The target is a RidA family protein from Leucobacter: MTAAPAPRPGIRRYSPDGIAPPVGAYSHLAAVSGPAEWVFISGQVGADRDGVVPDDVAAQTRNALRNIEALITAAGGTPQSIVRCMTFLVGAEHMPEYAAARNAIFAEWFPAGDLPGHSLAIVAGLARPQLLVEIEGWIALPARG

The starting design is a 76-residue minibinder: SKLEKAIEYLRSKGYEVEVARSSKRDDYYVLIVEKDGKKKKWVFARQLDLYKLYDEYGEPVLYVDKNGEVKVIKLD

Structure prediction before any mutation:
């Protein structure tokens, strides 16, 4: 008899009653229960797979999130494996385009509306002047036995 | 169009609205909205089969459903 496969971690993304609801696209809490392999995804910028950075922040946001999706897939997960993201955005004037692009993809990834935990900071700049958005995250995968 | 329904609704609520640009994929529209002398950049963009209007903080304030009906989330 071979060993049973490792159980998948229980990921619950939720916002409890009794406090103000989230003001944006996130859950207040993201809990992971049971054995898990935690994988940090280094911040992804808005370059496509050819290294091209489009001018507009919406396209950069889509690229960053698709880069994250590709990394999660390579690690053996799906977007449902995401526990938390952190976004760095250059300039508050980019908020509505960033949010619209993020929310369109989050609706695809989280059709039940249980969005990841999330922080956002408006920053003065990223590594290159054309970069407007960078998104990092944590995922939880089945523990390796 | 869904955009026209959203703009008509905003104008009925006292906003002046200008379409500043659309995305090259026609997935969204950048709007300049003005009420009480204040101009702001908002975005009207598709999310699945809905179109949502996002305010300057990236928060949805209304959407237009697949039947073209405007639904208000928060619009003071």
């Amino acid at each position: 008899m071979t060993a049973a496969p490792a159980p998948r971690p229980g990921i619950r993304r939720y916002s409890p009653d009794g406090i103000a609801p989230p003001v944006g696209a996130y859950s207040h809490l993201a809990a992971v229960s049971g054995p898990a392999e935690w994988v940090f995804i280094s911040g992804q910028v808005g370059a496509d797979r050819d290294g091209v950075v489009p001018d507009d922040v919406a396209a950069q946001t889509r690229n960053a999130l698709r880069n994250i999706e590709a990394l999660i897939t390579a690690a053996g997960g799906t977007p449902q494996s995401i526990v938390r993201c952190m976004t760095f955005l250059v300039g508050a004037e980019h908020m509505p385009e960033y949010a619209a692009a993020r929310n369109a993809i989050f609706a695809e990834w989280f059709p039940a509306g249980d969005l990841p935990g999330h922080s956002l900071a408006i920053v003065a700049g990223l590594a290159r002047p054309q970069l407007l958005v960078e998104i990092e995250g944590w995922i939880a995968l089945p523990a390796r036995g | 169009s869904k955009l026209e329904k959203a703009i008509e609704y905003l104008r009925s609520k006292g906003y002046e609205v200008e379409v500043a640009r659309s995305s090259k994929r026609d997935d969204y529209y950048v709007l300049i909205v003005e009420k009480d002398g204040k101009k702001k950049k908002w975005v009207f963009a598709r999310q699945l089969d809905l179109y949502k209007l996002y305010d300057e903080y990236g928060e949805p304030v209304l959407y237009v459903d697949k039947n073209g009906e405007v639904k208000v989330i928060k619009l003071d």

All structures and outcomes here are computed predictions, and none was measured.

What does V43A do to the starting design?

The mutant ranks about the same, so the start is kept. On the binder's third strand, Val43 rests against the target's Pro96 and Glu97. Alanine reaches both, which suggests that valine's extra methyl groups add little.

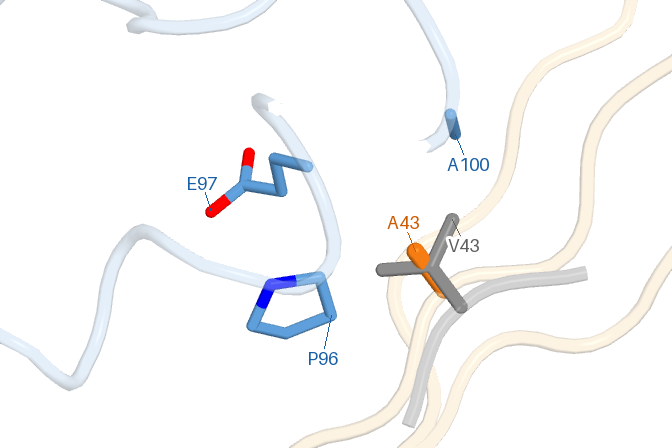
V43A beside the target's Pro96, Glu97 and Ala100, with the old side chain gray, the new one orange and target residues blue. The close-ups each come from a single predicted structure, whose polar contacts are dashed; the text goes by what most predictions agree on, which may be fewer bonds.

How does the double mutant R21H/V30N fare?

Predicted affinity is lower. Arg21, on the binder's first strand, forms a salt bridge with target Glu97, and Val30, on the second, packs against that same glutamate. The mutant cannot be placed reliably on the target. Losing the positive charge, the nonpolar contact or both could be responsible.

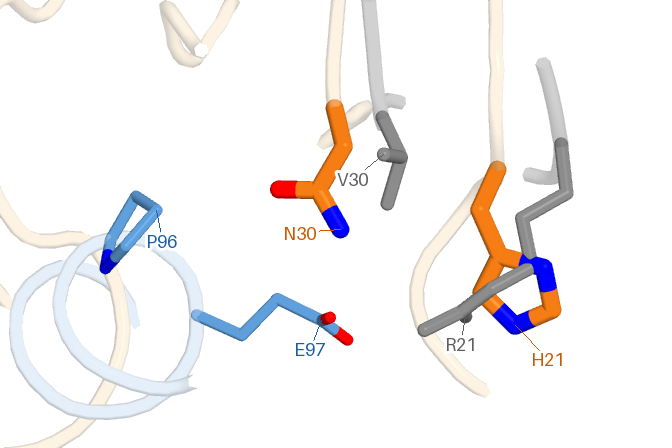
R21H/V30N overlaid on the earlier pose, with target Pro96 and Glu97.

Does K41N, on the third strand, make a difference?

Predicted affinity is essentially unchanged, and lysine stays. Binder Lys41 donates a hydrogen bond to the backbone of target Glu93, whereas the shorter asparagine only grazes target Pro96. That bond appears dispensable.

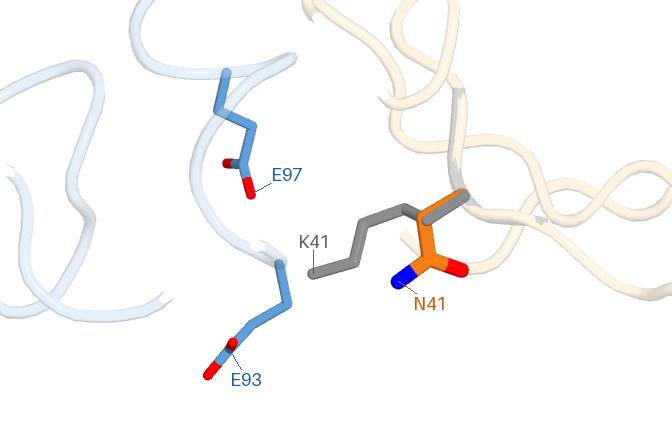
K41N with target Glu93 and Glu97.

What about R25E, a charge reversal in a binder loop?

It is expected to help, and this mutant becomes the best design so far. Neither side chain holds a steady contact with the target, so direct contacts do not explain the gain. An acid may simply be more welcome than a second positive charge near the target's Arg62.

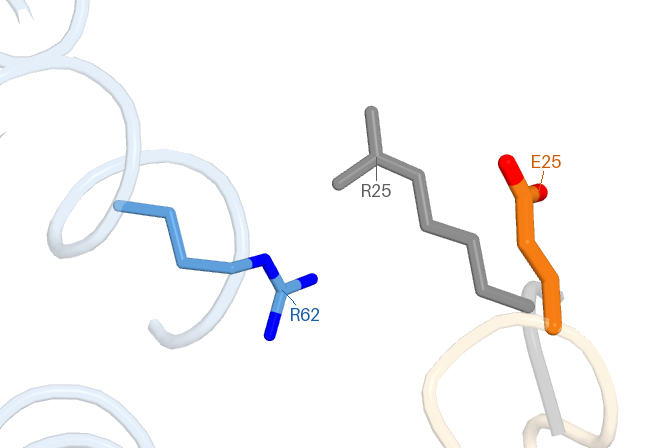
R25E with target Arg62.

With Glu25 in place, what does the loop replacement E56K do?

The mutant ranks far lower. Binder Glu56 only brushes the target's Ala92, Met95 and Pro96, yet with lysine there is no dependable binding pose. Such light contacts do not account for so large a drop.

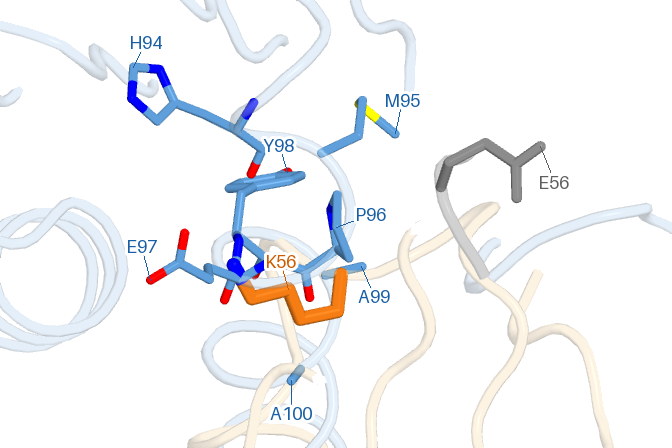
E56K overlaid on the earlier pose, beside the target stretch from His94 to Ala100.

What happens with Y54Q on the fourth strand?

The predicted effect is strongly negative. In the best design so far, Tyr54 lies against the target's Pro96 and Ala100; with glutamine, the binder's placement becomes uncertain. A broad aromatic ring probably covers these small nonpolar helix residues in a way that a flexible amide cannot.

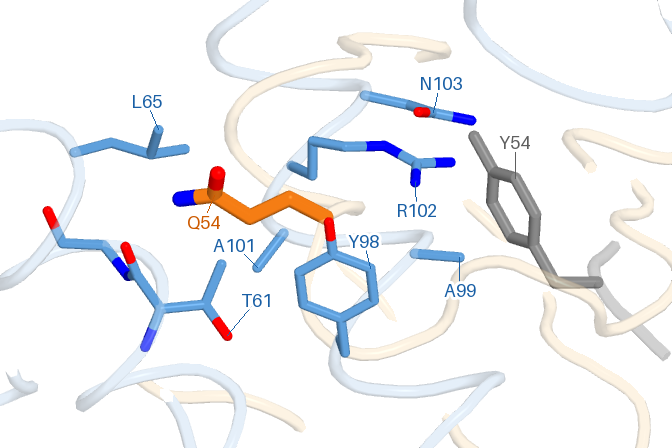
Y54Q overlaid on the earlier pose, with target residues including Arg62, Ala99 and Asn103.

How does D26G/R46E compare with the best design so far?

Its predicted affinity is much lower. The binder's loop residue Asp26 leans on target Arg62 and forms a salt bridge with it, while Arg46, on the third strand, just reaches target Ala104. The mutant yields no trustworthy pose. It removes one charge and reverses another, and this comparison cannot separate their effects.

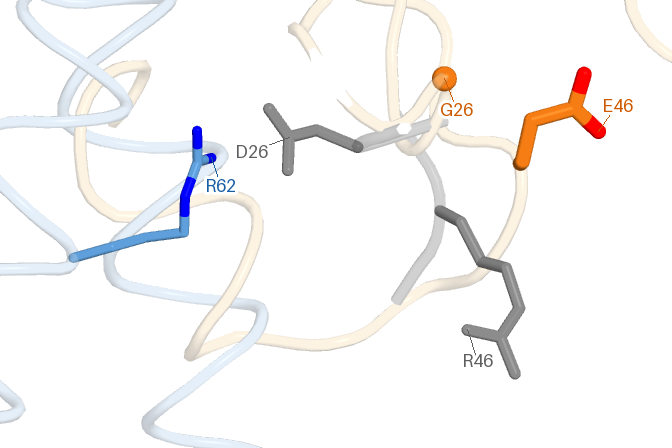
D26G/R46E overlaid on the earlier pose, with target Arg62.

What is the effect of Y57L, in a binder loop?

It is expected to hurt badly. Tyr57 makes only glancing contact with target Met95, and the leucine mutant has no reliable placement. The ring may support the binder's own structure, but the interface contacts leave the loss unexplained.

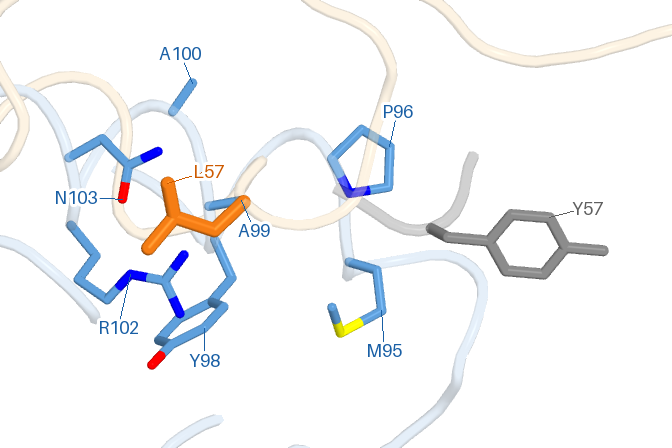
Y57L overlaid on the earlier pose, with target residues including Met95, Pro96 and Ala99.

What if binder position 56 becomes nonpolar, with E56I?

This mutant ranks far lower. Glutamate's faint contacts with target Ala92, Met95 and Pro96 give way to an uncertain pose, although those neighbors are nonpolar. Since lysine also fares poorly, glutamate's charge or its influence on the loop's shape may be what matters.

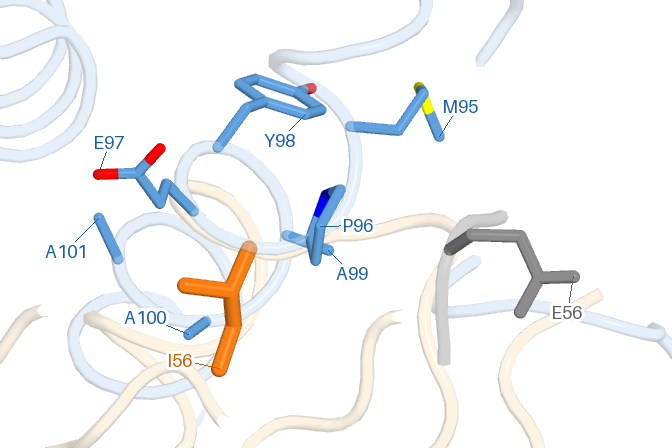
E56I overlaid on the earlier pose, beside the target stretch from Met95 to Ala101.

And R46L as a single replacement?

Predicted affinity is far lower. Binder Arg46 merely skims target Ala104, which hardly explains why the leucine mutant cannot be positioned with confidence. The result does show that position 46 is sensitive even when the binder keeps Asp26.

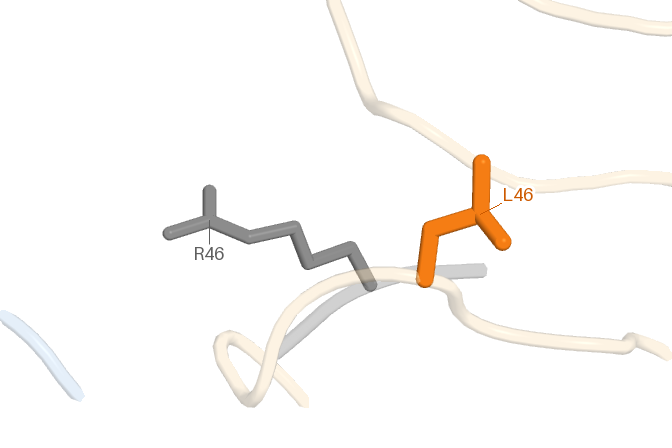
R46L overlaid on the earlier pose, with no target residue near enough to draw.

How does the design respond to D26W?

The predicted effect is negative. Tryptophan still lies against target Arg62, as the binder's aspartate does, but it cannot form the salt bridge. Bulk seems a poor substitute for negative charge beside this arginine.

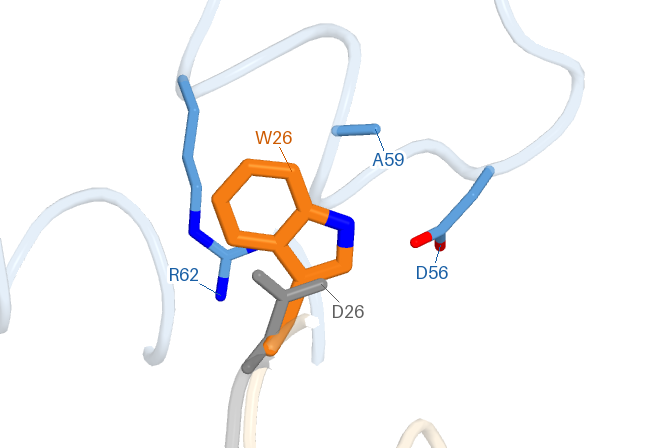
D26W with target Asp56, Ala59 and Arg62.

Where does V43L rank?

It ranks far below the best design so far. Binder Val43 fits against target Pro96 and Glu97, while leucine leaves the docking in doubt. Given that alanine is tolerated, the likely reason is too little room between strand and helix for a longer side chain.

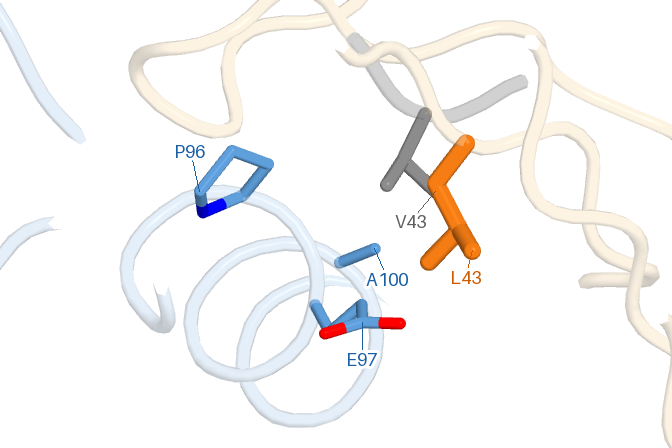
V43L with target Pro96, Glu97 and Ala100.

What comes of the pair K41H/E56M?

It is expected to hurt a great deal. In the best design so far, Lys41 packs against target Glu93, hydrogen bonds to its backbone and forms a salt bridge with target Glu97. Binder Glu56 lightly touches target Ala92, Met95 and Pro96. No convincing pose emerges for the mutant. The single replacements cast more suspicion on position 56, but neither of these two is tested alone.

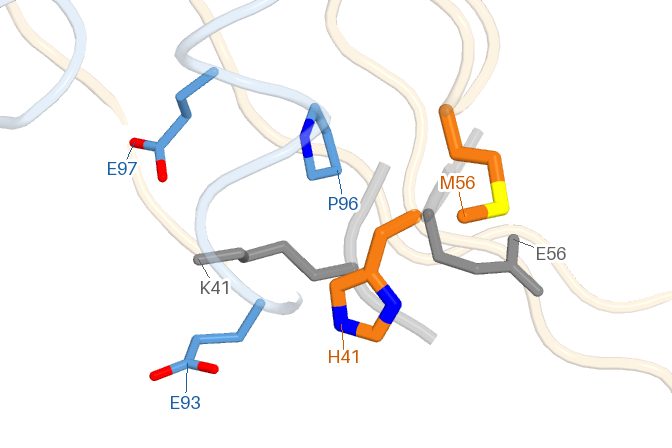
K41H/E56M with target Glu93, Pro96 and Glu97.

Does lengthening the loop acid with D26E matter?

The predicted effect is about neutral, and aspartate is retained. Unlike Asp26, Glu26 has no lasting contact with target Arg62. Elsewhere, binder Tyr28 loses its hydrogen bond to target Asp56 and settles against Glu97, while binder Tyr54 gains a hydrogen bond to target Asn103. These shifts, or the preserved negative charge, may offset the missing salt bridge.

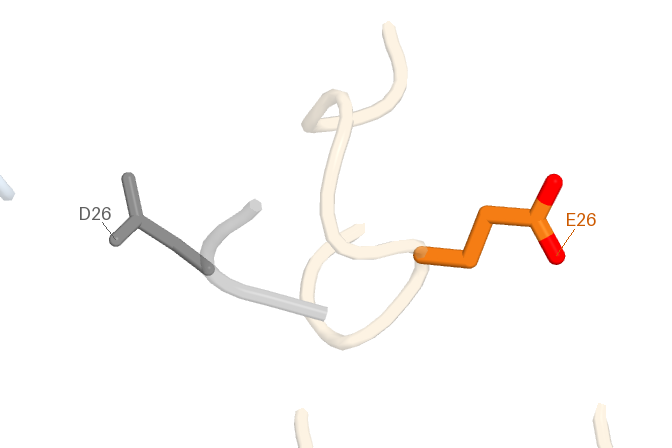
D26E with the old binder overlaid on the new pose and no target residue near enough to draw.

What does A45F do on the third strand?

Predicted affinity is much lower. Binder Ala45 sits just within reach of target Ala100, and phenylalanine leaves no well-defined pose. The light contact probably marks a spot where the target helix passes too close to admit a ring.

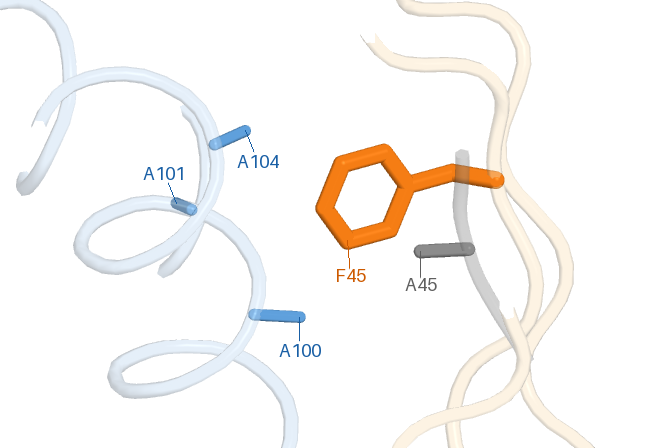
A45F with target Ala100, Ala101 and Ala104.

How does Y28L, on the second strand, turn out?

The mutant ranks higher and is carried forward. Binder Tyr28 hydrogen bonds to target Asp56 and rests on Ala58, whereas leucine only grazes Ala58. Meanwhile, binder Glu25 now packs against target Arg62 and forms a salt bridge with it. The smaller side chain may let the loop settle into a pairing worth more than the lost hydrogen bond.

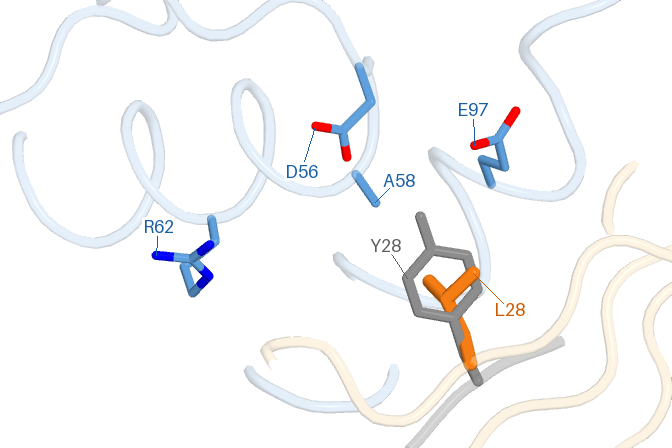
Y28L with target Asp56, Ala58, Arg62 and Glu97.

What happens when S22Y/V43A is added to that design?

The predicted effect is positive, and both replacements are kept. Position 22, on the binder's first strand, has no steady target contact as serine or tyrosine. Ala43 keeps valine's contact with target Pro96 but loses the one with Glu97, against which binder Leu28 now packs. V43A alone is neutral in the starting design, but the background has since changed, so neither replacement can take the credit.

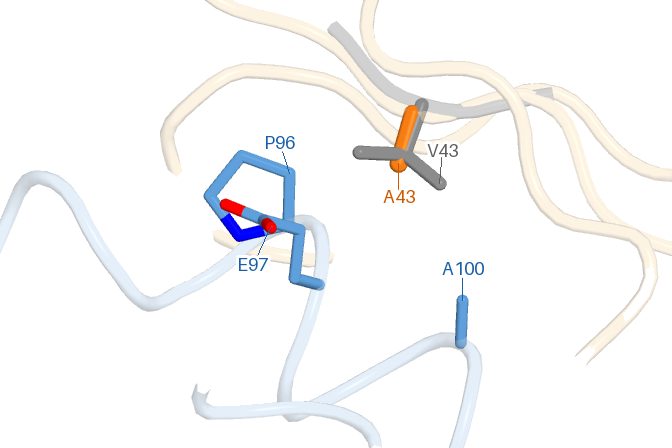
The V43A replacement of this pair, with target Pro96, Glu97 and Ala100.

What does Q47E, on the third strand, change?

Predicted affinity is higher, making this the best design so far. Glutamate lies against the target's Asn103 and Ala107 just as glutamine does, and binder Ala43 regains its contact with target Glu97. No new salt bridge appears, so the contacts offer little explanation beyond a possible small adjustment in fit.

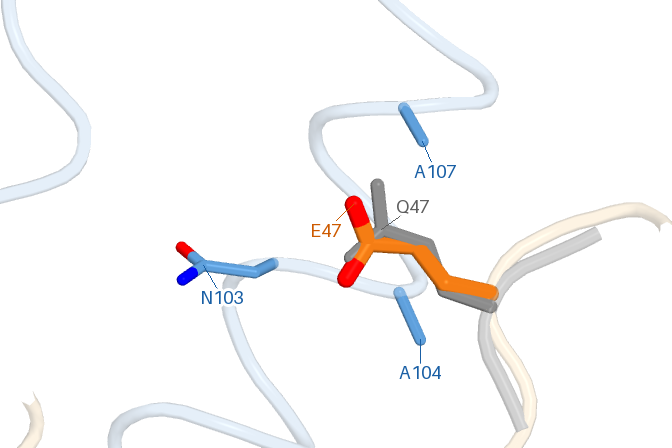
Q47E with target Asn103, Ala104 and Ala107.

Which design ranks highest overall?

It carries S22Y/R25E/Y28L/V43A/Q47E, ranks far higher than the start and has a confidently predicted interface. Its sequence is: SKLEKAIEYLRSKGYEVEVARYSKEDDLYVLIVEKDGKKKKWAFARELDLYKLYDEYGEPVLYVDKNGEVKVIKLD

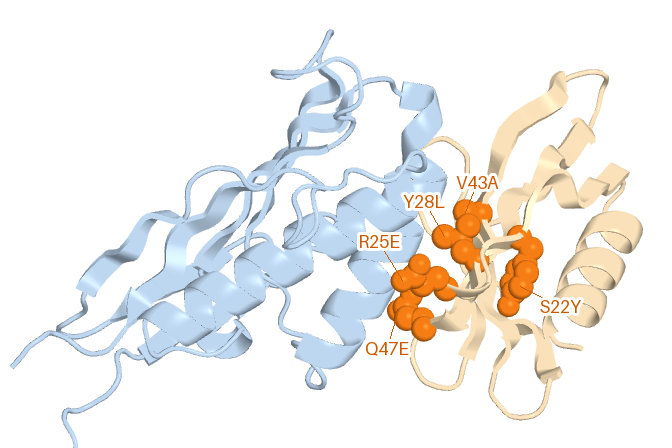
The whole final complex, with the target pale blue, the binder pale orange and side chains that differ from the start as orange spheres.

What does this target want from a binder?

The predictions favor a sheet that fits closely against the target's alanine-rich helical surface, with complementary charges around it. Target Glu97 forms salt bridges with the binder's Arg21 and Lys41, although asparagine is tolerated at 41, and it is packed by the nonpolar Leu28, Val30 and Ala43. Target Arg62 is best matched by acids at binder positions 25 and 26. An aromatic ring is favored at 54, where tyrosine covers target Ala99, Ala100 and Asn103 and hydrogen bonds to the asparagine. Farther along the helix, binder Glu47 meets Asn103 and Ala107, and binder Leu48 meets Ala107 and Glu108.

The predictions also favor keeping binder positions 43 and 45 small, with alanine or valine at the first and alanine at the second. They argue against trading the acid at 26 for bulk, or giving up Arg21 and Val30 together. They likewise favor leaving the binder's Arg46, Glu56 and Tyr57 alone: these residues scarcely contact the target, yet every replacement tried there sharply lowers predicted affinity.